Designing a minibinder against a DUF1801 protein

The surface covered by the binder is a patchwork of loops, strands and a stretch of helix, where charged and polar side chains lie alongside a tryptophan and a cysteine. It belongs to the target, a DUF1801 domain-containing protein from an uncultured Litoreibacter species. The 92-residue binder meets it mainly with its beta strands.

Target sequence: MLDMTLTTLPAVFDDMPEAEAATLLEARDLIYAEAARLGVGPLEETLKWGQPSVVPPKKSGTTIRLGLLGGKAALFVHCQTTIIDQARELFGGVAEFSGNRALVLGGDPRATTHVICAALTYYQKR

Starting binder: GNWSYTVRIGRDYVLLTLRDDEGNVIYIDADSRELDRVARAFYRIYQEVQRNGPSKARAVEEIIRIANRLLPDYEVEVEEEDDGSVSIYLEQ

Modelled complex:
């Protein structure tokens, strides 16, 4: 099956500022890199409400969505998780979080890696 | 209708989780710093869902109706998840 997500993502981002689109594409690349490093896969990518959603295997992790928050590139996780609350405790001084779902990109990249890895492994036993 | 609930309140959000005895799950998540106002509305939502929402579909309808009445300054978005749960987001 062709991987349509690579050709679809650039088109979905055509209606946003170039810098934010570039930031989201970097975050998408990091999601796939971290999934490979963690042995999590395959990842499925879909569009929901025009936003790319990266879905790990259900026994491994929870969905990461890529989009804008107030015009800035952001990652979103499912509202039922505690990922953002925990990441805020660790990185709240160096990265911006909103509600229980969102990390605004562009801050300390360790926050981005933390949220991605937490989402990709959310359902794995510790 | 035999719905149980949990509420999680953070710095700038309120999350209500409703579960019934058939395994249906509905999440109602608001981004808000008006924590008391939203939590009061969410408790009212739970009460009405218990009375008038015996199924997932009816519960979602009741949630939307009451959210529009009690929190009219919030936009309501509904999303069905792959596992059959429903997420309802409230944003100003």
């Amino acid at each position: 099956m062709l991987d349509m997500t690579l050709t679809t993502l650039p088109a979905v981002f055509d209606d946003m500022p170039e810098a934010e689109a570039a930031t989201l594409l970097e975050a998408r690349d990091l999601i796939y890199a971290e999934a490979a490093r963690l042995g999590v896969g395959p990842l499925e990518e879909t569009l929901k409400w025009g936003q790319p959603s990266v879905v790990p295997p259900k026994k491994s992790g929870t969905t990461i969505r890529l989009g804008l928050l107030g015009g800035k590139a952001a990652l979103f996780v499912h509202c039922q998780t505690t990922i953002i609350d925990q990441a805020r405790e660790l990185f709240g001084g160096v990265a911006e979080f909103s509600g229980n779902r969102a990390l605004v990109l562009g801050g300390d990249p360790r926050a981005t890696t933390h949220v991605i890895c937490a989402a990709l492994t959310y359902y794995q036993k510790r | 209708g035999n719905w149980s609930y949990t509420v999680r309140i953070g710095r700038d959000y309120v999350l209500l989780t409703l579960r019934d005895d058939e395994g249906n799950v509905i999440y109602i998540d608001a981004d808000s710093r008006e924590l008391d106002r939203v939590a009061r509305a969410f408790y009212r939502i739970y009460q009405e869902v218990q009375r008038n929402g015996p199924s997932k579909a009816r519960a979602v309808e009741e949630i939307i109706r009451i959210a529009n009445r009690l929190l009219p300054d919030y936009e309501v978005e509904v999303e069905e998840e792959d596992d059959g749960s429903v997420s309802i987001y409230l944003e100003q």

All structures and outcomes here come from computed predictions, with no affinity measured. Mutations are always in the binder, and each mutant is compared with the parent sequence, meaning the best design up to that point.

1. Tyr27Pro replaces a third-strand ring that lies against target His78, Cys79 and Gln80. The mutation is predicted to be strongly deleterious. The model cannot place this binder with confidence, so its contacts are unknown. Proline removes both the aromatic surface and a backbone NH, and probably distorts the strand.

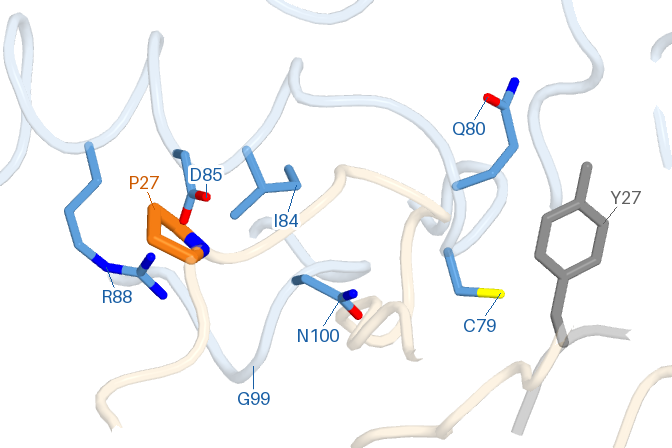
Tyr27Pro, overlaid on the parent's pose near target Cys79, Gln80 and Asn100, with the old side chain gray, the new one orange and target residues blue. The close-ups each come from a single predicted structure, whose polar contacts are dashed; a bond that most other predictions lack is treated as absent in the text.

2. Glu79Phe changes a fourth-strand residue that touches target Trp49 and forms a salt bridge with Arg65. Predicted affinity is much higher, and this mutant becomes the parent sequence. The ring contacts target Lys48, Trp49 and Arg65, while some hydrogen bonds elsewhere are lost or rearranged. An indole flanked by long basic side chains offers considerable nonpolar surface, and covering it seems worth more than the salt bridge.

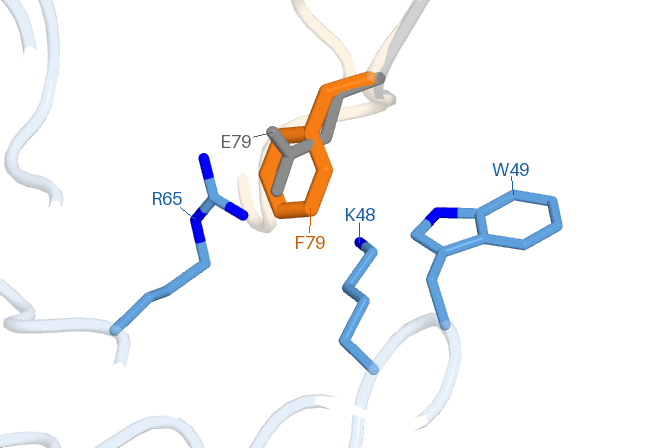
Glu79Phe beside target Lys48, Trp49 and Arg65, with the old binder overlaid on the new pose.

3. Tyr89His alters a fifth-strand residue resting on target Cys79 and Arg101. The mutant is far less likely to bind, by the model. Histidine touches and hydrogen-bonds to Arg101 but misses Cys79, and binder Asp29 loses its contacts with target Gly99 and Asn100. The larger ring may be needed to seat this part of the sheet.

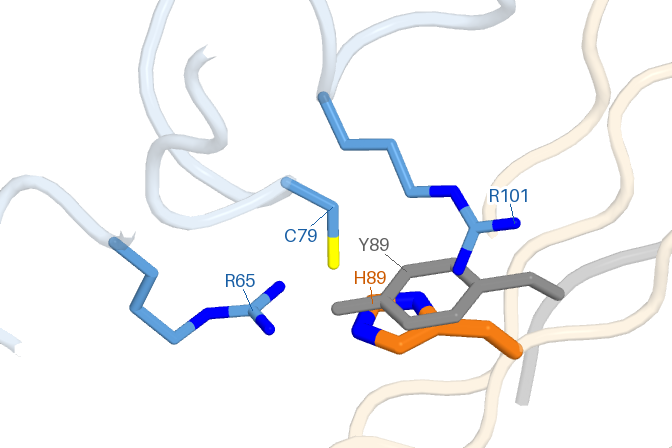
Tyr89His near target Arg65, Cys79 and Arg101.

4. Asp12Tyr+Ala57Arg combines a loop position, salt-bridged to target Arg88, with a helix position lacking steady target contact. The pair is predicted to be beneficial and is carried forward. Tyr12 lies against Arg88, while Arg57 makes no lasting contact. Binder Arg8 regains a hydrogen bond to the target's Cys79 backbone, and binder Tyr13 loses one to target Asp85. Ring-on-arginine packing is a plausible explanation, but neither mutation is tested alone.

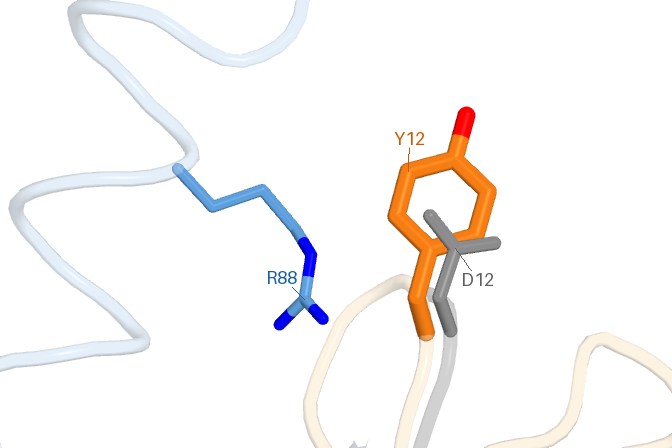
Asp12Tyr beside target Arg88.

5. Asp82Ala trims a loop residue that only grazes target Lys48. The predicted effect is neutral, and the parent sequence stays. Alanine grazes the same lysine, suggesting that the carboxylate contributes little in this background.

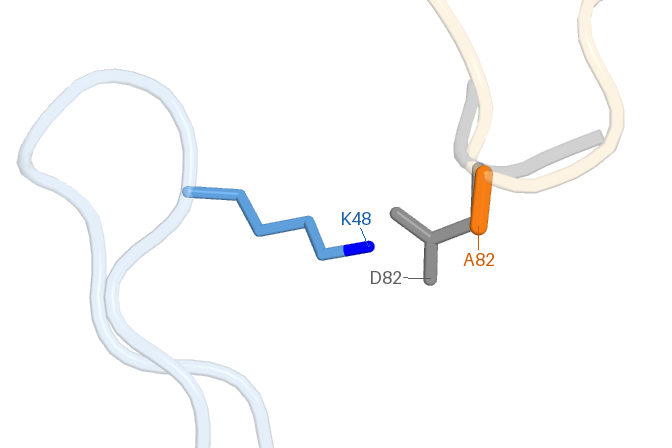
Asp82Ala near target Lys48.

6. Tyr43Glu changes a first-helix residue with no consistent target contact. It is expected to enhance affinity and joins the parent sequence. Glutamate also stays clear of the target, so contacts do not explain the gain. An effect on the binder's own fold or charge is possible.

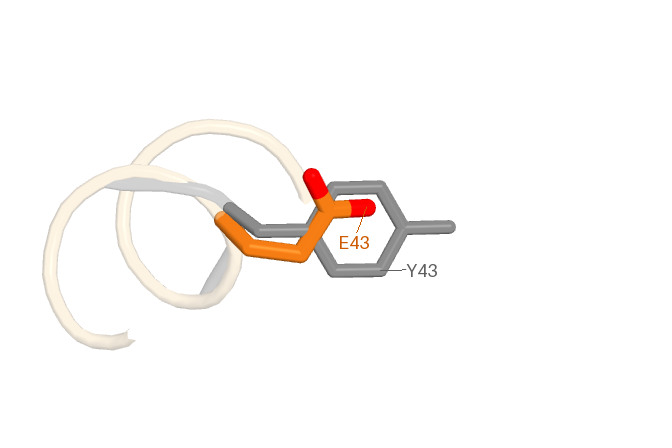
Tyr43Glu, with no target residue close enough to draw.

7. Leu15Met swaps a second-strand side chain that sits on target Cys79. The result is a poorer predicted binder. Methionine reaches both Cys79 and Gln80, so a longer reach is not necessarily an advantage. Compact, branched leucine may fit this spot better than a flexible chain.

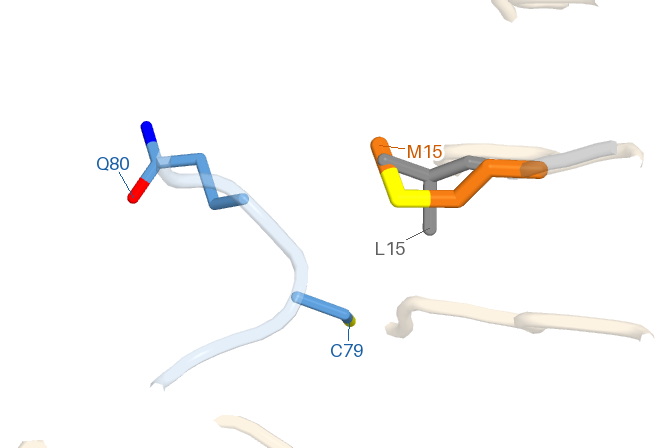
Leu15Met with target Cys79 and Gln80.

8. Glu91Tyr replaces a fifth-strand residue that hydrogen-bonds to target Ser98 and forms a salt bridge with Arg101. Predicted affinity is much lower. Tyrosine gives up both interactions and settles against target Leu69. Other contacts shift, including loss of the hydrogen bond from binder Arg8 to the target's Thr81 backbone. The new packing apparently cannot replace the polar links.

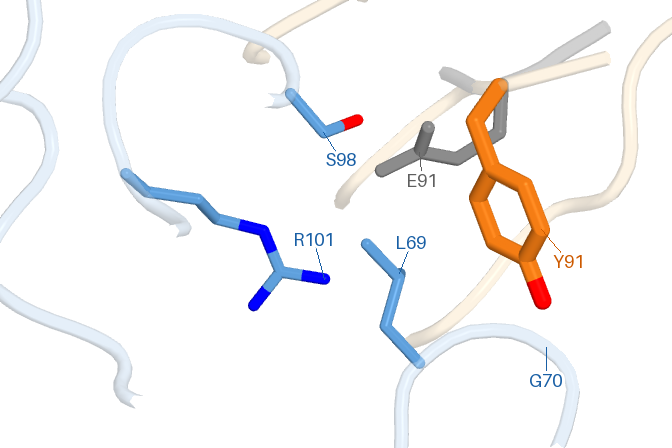
Glu91Tyr among target Leu69, Ser98 and Arg101.

9. Glu91Gln puts an amide in place of the same carboxylate, the partner of target Ser98 and Arg101. This mutation is predicted to be neutral and is not retained. Glutamine hydrogen-bonds to both residues, which suggests that reach and hydrogen bonding matter more here than negative charge.

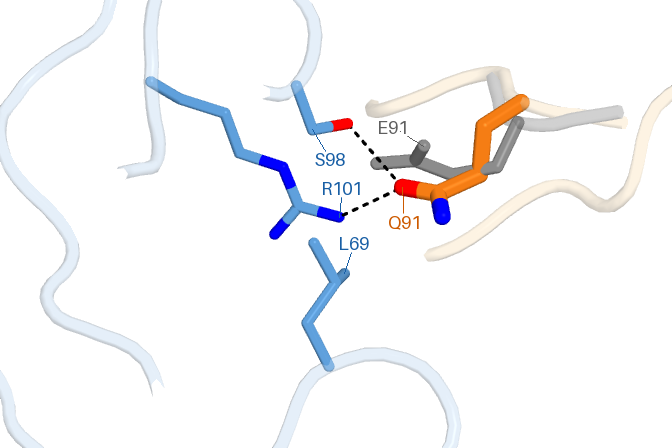
Glu91Gln among target Leu69, Ser98 and Arg101.

10. Ala30Ser adds a hydroxyl to a third-strand residue that just brushes target Gly99. It is expected to reduce affinity. Serine makes the same marginal contact, leaving no clear explanation at the interface.

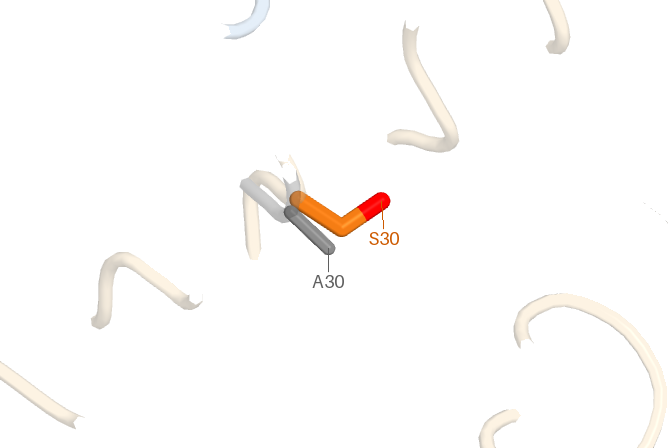
Ala30Ser, with no target residue near enough to show.

11. Ala30Met places a longer, nonpolar side chain at that position on the fringe of target Gly99. Predicted affinity is lower. Methionine has no steady target contact. Since both substitutes fare worse, alanine may suit the binder's own packing, although the contacts cannot establish this.

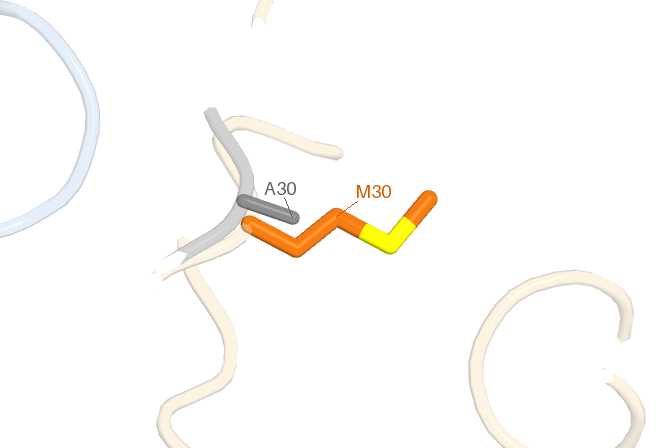
Ala30Met, with no target residue within drawing range.

12. Arg11Leu+Phe79Met changes a loop residue without stable target contact and the ring covering target Lys48, Trp49 and Arg65. Together they are predicted to be deleterious. Leu11 makes no steady contact either, and Met79 keeps only Arg65. Lost coverage of Lys48 and Trp49 is the likelier cause, though a cost from Leu11 cannot be excluded.

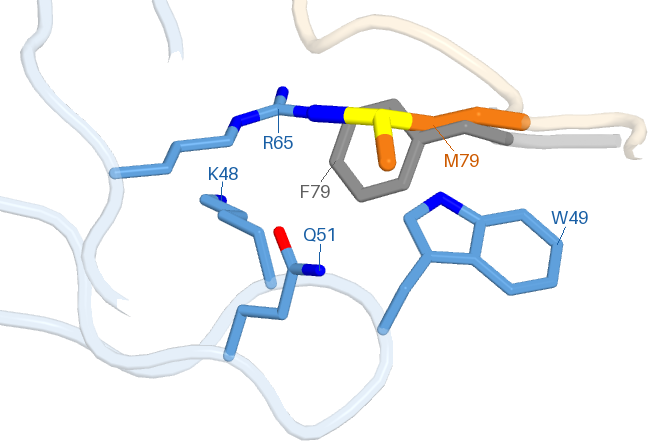
Phe79Met with target Lys48, Trp49 and Arg65.

13. Leu15Gln+Ser87Leu alters the leucine on target Cys79 and a fifth-strand serine that skims His78 and Cys79. This mutant is a much poorer predicted binder. Gln15 hydrogen-bonds to the Cys79 backbone and Leu87 contacts target Trp49 and His78, but binder Phe79 loses target Lys48 and Arg65. Either weaker nonpolar packing at position 15 or crowding by Leu87 could be responsible.

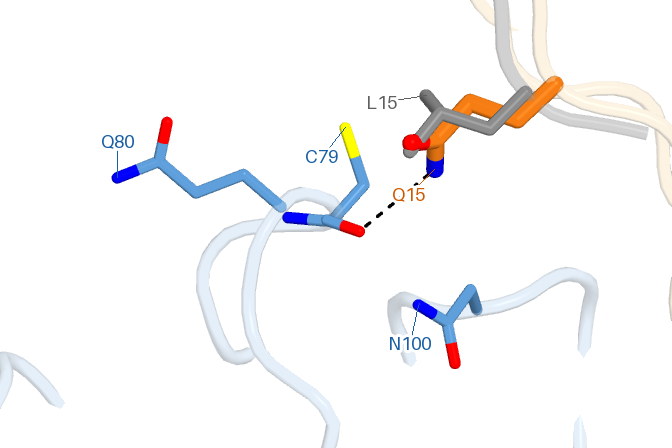
Leu15Gln near target Cys79, Gln80 and Asn100.

14. Glu91His substitutes an imidazole for the carboxylate linking target Ser98 and Arg101. By the model, binding becomes far less likely. Histidine makes only a glancing contact with Arg101. Polarity alone seems insufficient: glutamate and glutamine bridge both partners, whereas neither ring tried here does.

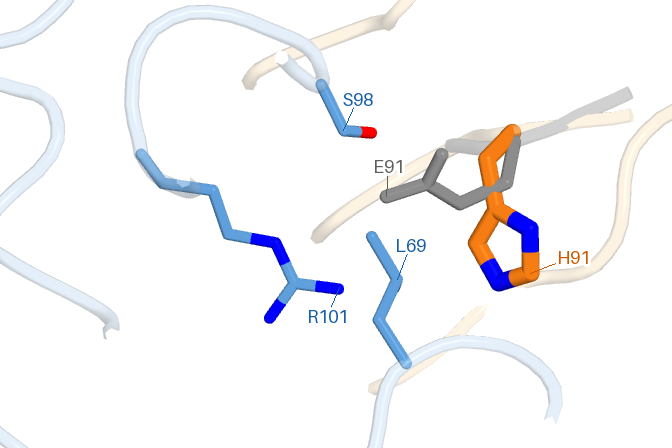
Glu91His near target Leu69, Ser98 and Arg101.

15. Phe79Glu restores the original residue in place of the ring on target Lys48, Trp49 and Arg65. The reversion is expected to reduce affinity. The salt bridge to Arg65 returns, but the packing disappears. This single mutation supports the inference that the patch favors an aromatic face over a complementary charge.

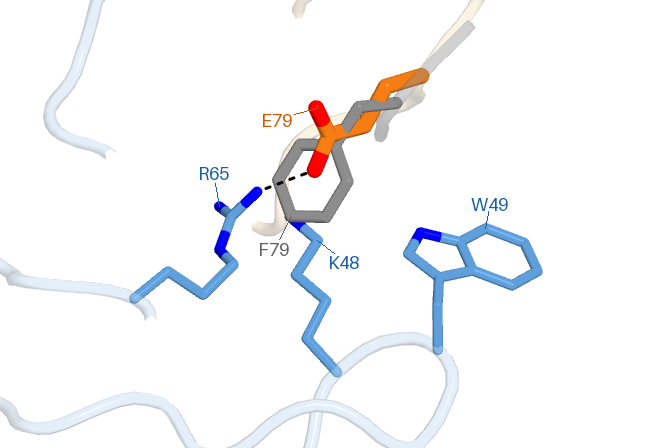
Phe79Glu beside target Lys48, Trp49 and Arg65.

16. Glu80Asp+Ser87Asp introduces aspartate twice. Binder Glu80, in the fourth strand, rests on target Trp49 and hydrogen-bonds through its backbone to Lys48 and Trp49; Ser87 lightly touches target His78 and Cys79. Predicted affinity is lower. Asp80 keeps the packing but loses those hydrogen bonds, and Asp87 only brushes His78. Aspartate is generally unfavorable in strands and may disturb the backbone, but the two effects cannot be separated.

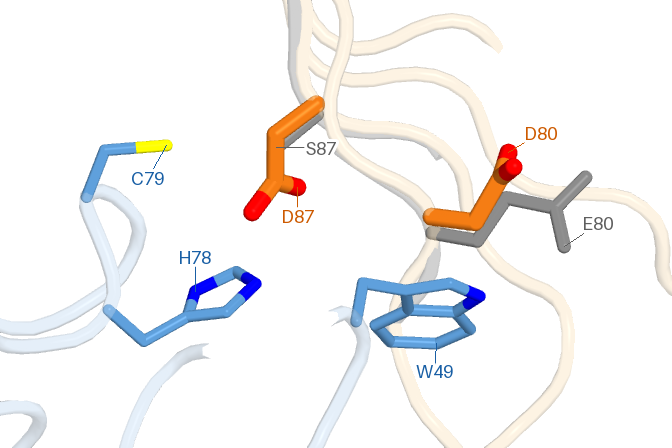
Glu80Asp+Ser87Asp near target Trp49, His78 and Cys79.

17. Tyr27Phe removes the hydroxyl from the ring lying on target His78, Cys79 and Gln80. The change is predicted to be neutral, so tyrosine remains. Phenylalanine preserves these contacts, implying that the ring does the work and the hydroxyl is dispensable.

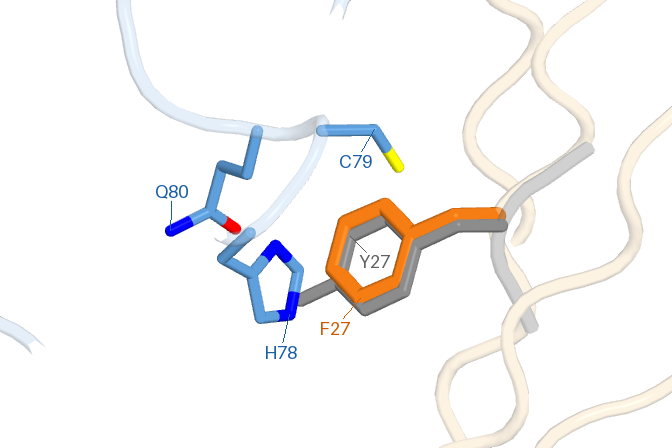
Tyr27Phe against target His78, Cys79 and Gln80.

18. Glu80Gln removes the charge from the residue that rests on target Trp49 and makes backbone hydrogen bonds to Lys48 and Trp49. Predicted affinity is essentially unchanged, and the parent sequence stands. Glutamine retains the packing and the bond to Lys48, though not the bond to Trp49. The charge appears unnecessary.

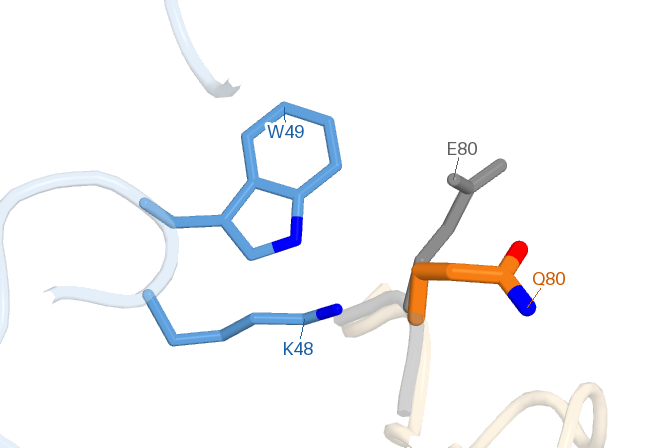
Glu80Gln beside target Lys48 and Trp49.

19. Asp29Glu lengthens a third-strand side chain that nestles against target Cys79, Gly99 and Asn100 and hydrogen-bonds to the Asn100 backbone. The mutation is predicted to be strongly deleterious. Glutamate keeps all these contacts, so they do not account for the loss. The extra methylene may impose strain in a tight space.

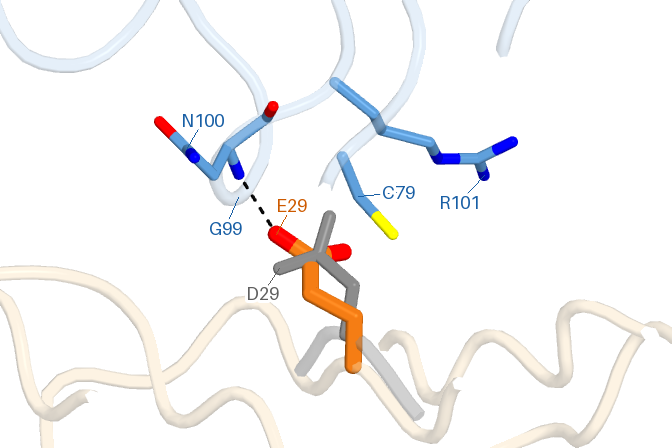
Asp29Glu among target Cys79, Gly99, Asn100 and Arg101.

The best design overall is the parent sequence established by mutant 6, carrying Asp12Tyr+Tyr43Glu+Ala57Arg+Glu79Phe. It is a far better predicted binder than the starting design, and its interface is modelled with confidence.

Final binder: GNWSYTVRIGRYYVLLTLRDDEGNVIYIDADSRELDRVARAFERIYQEVQRNGPSKRRAVEEIIRIANRLLPDYEVEVFEEDDGSVSIYLEQ

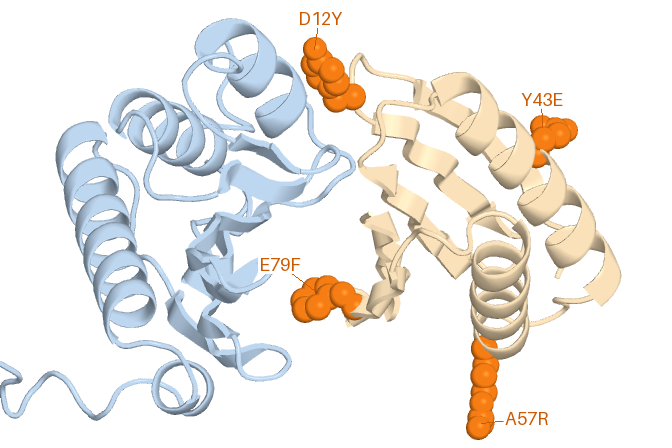
The final complex, with the target pale blue, the binder pale orange and side chains that differ from the start as orange spheres.

What does this target want from a binder? The predictions favor aromatic rings on its flat and long side chains: phenylalanine at binder position 79 over target Lys48, Trp49 and Arg65, tyrosine or phenylalanine at 27 against target His78, Cys79 and Gln80, and tyrosine at 89 on target Arg101. Tyrosine at 12, against target Arg88, fits this pattern, although its benefit is seen only together with Ala57Arg.

Elsewhere the predictions favor exact size and reach: leucine at binder position 15 on target Cys79, aspartate at 29 beside target Gly99 and Asn100, and glutamate or glutamine at 91 to link target Ser98 and Arg101. Binder position 80, on target Trp49, also accepts glutamate or glutamine. Alanine at 30 and glutamate at 43 are preferred for reasons the contacts do not reveal.

The models argue against proline at binder position 27, histidine at 89, tyrosine or histidine at 91, and longer side chains at 15, 29 or 30. They also caution against placing an acid opposite every arginine: at target Arg65, a well-placed ring is predicted to serve better than a salt bridge.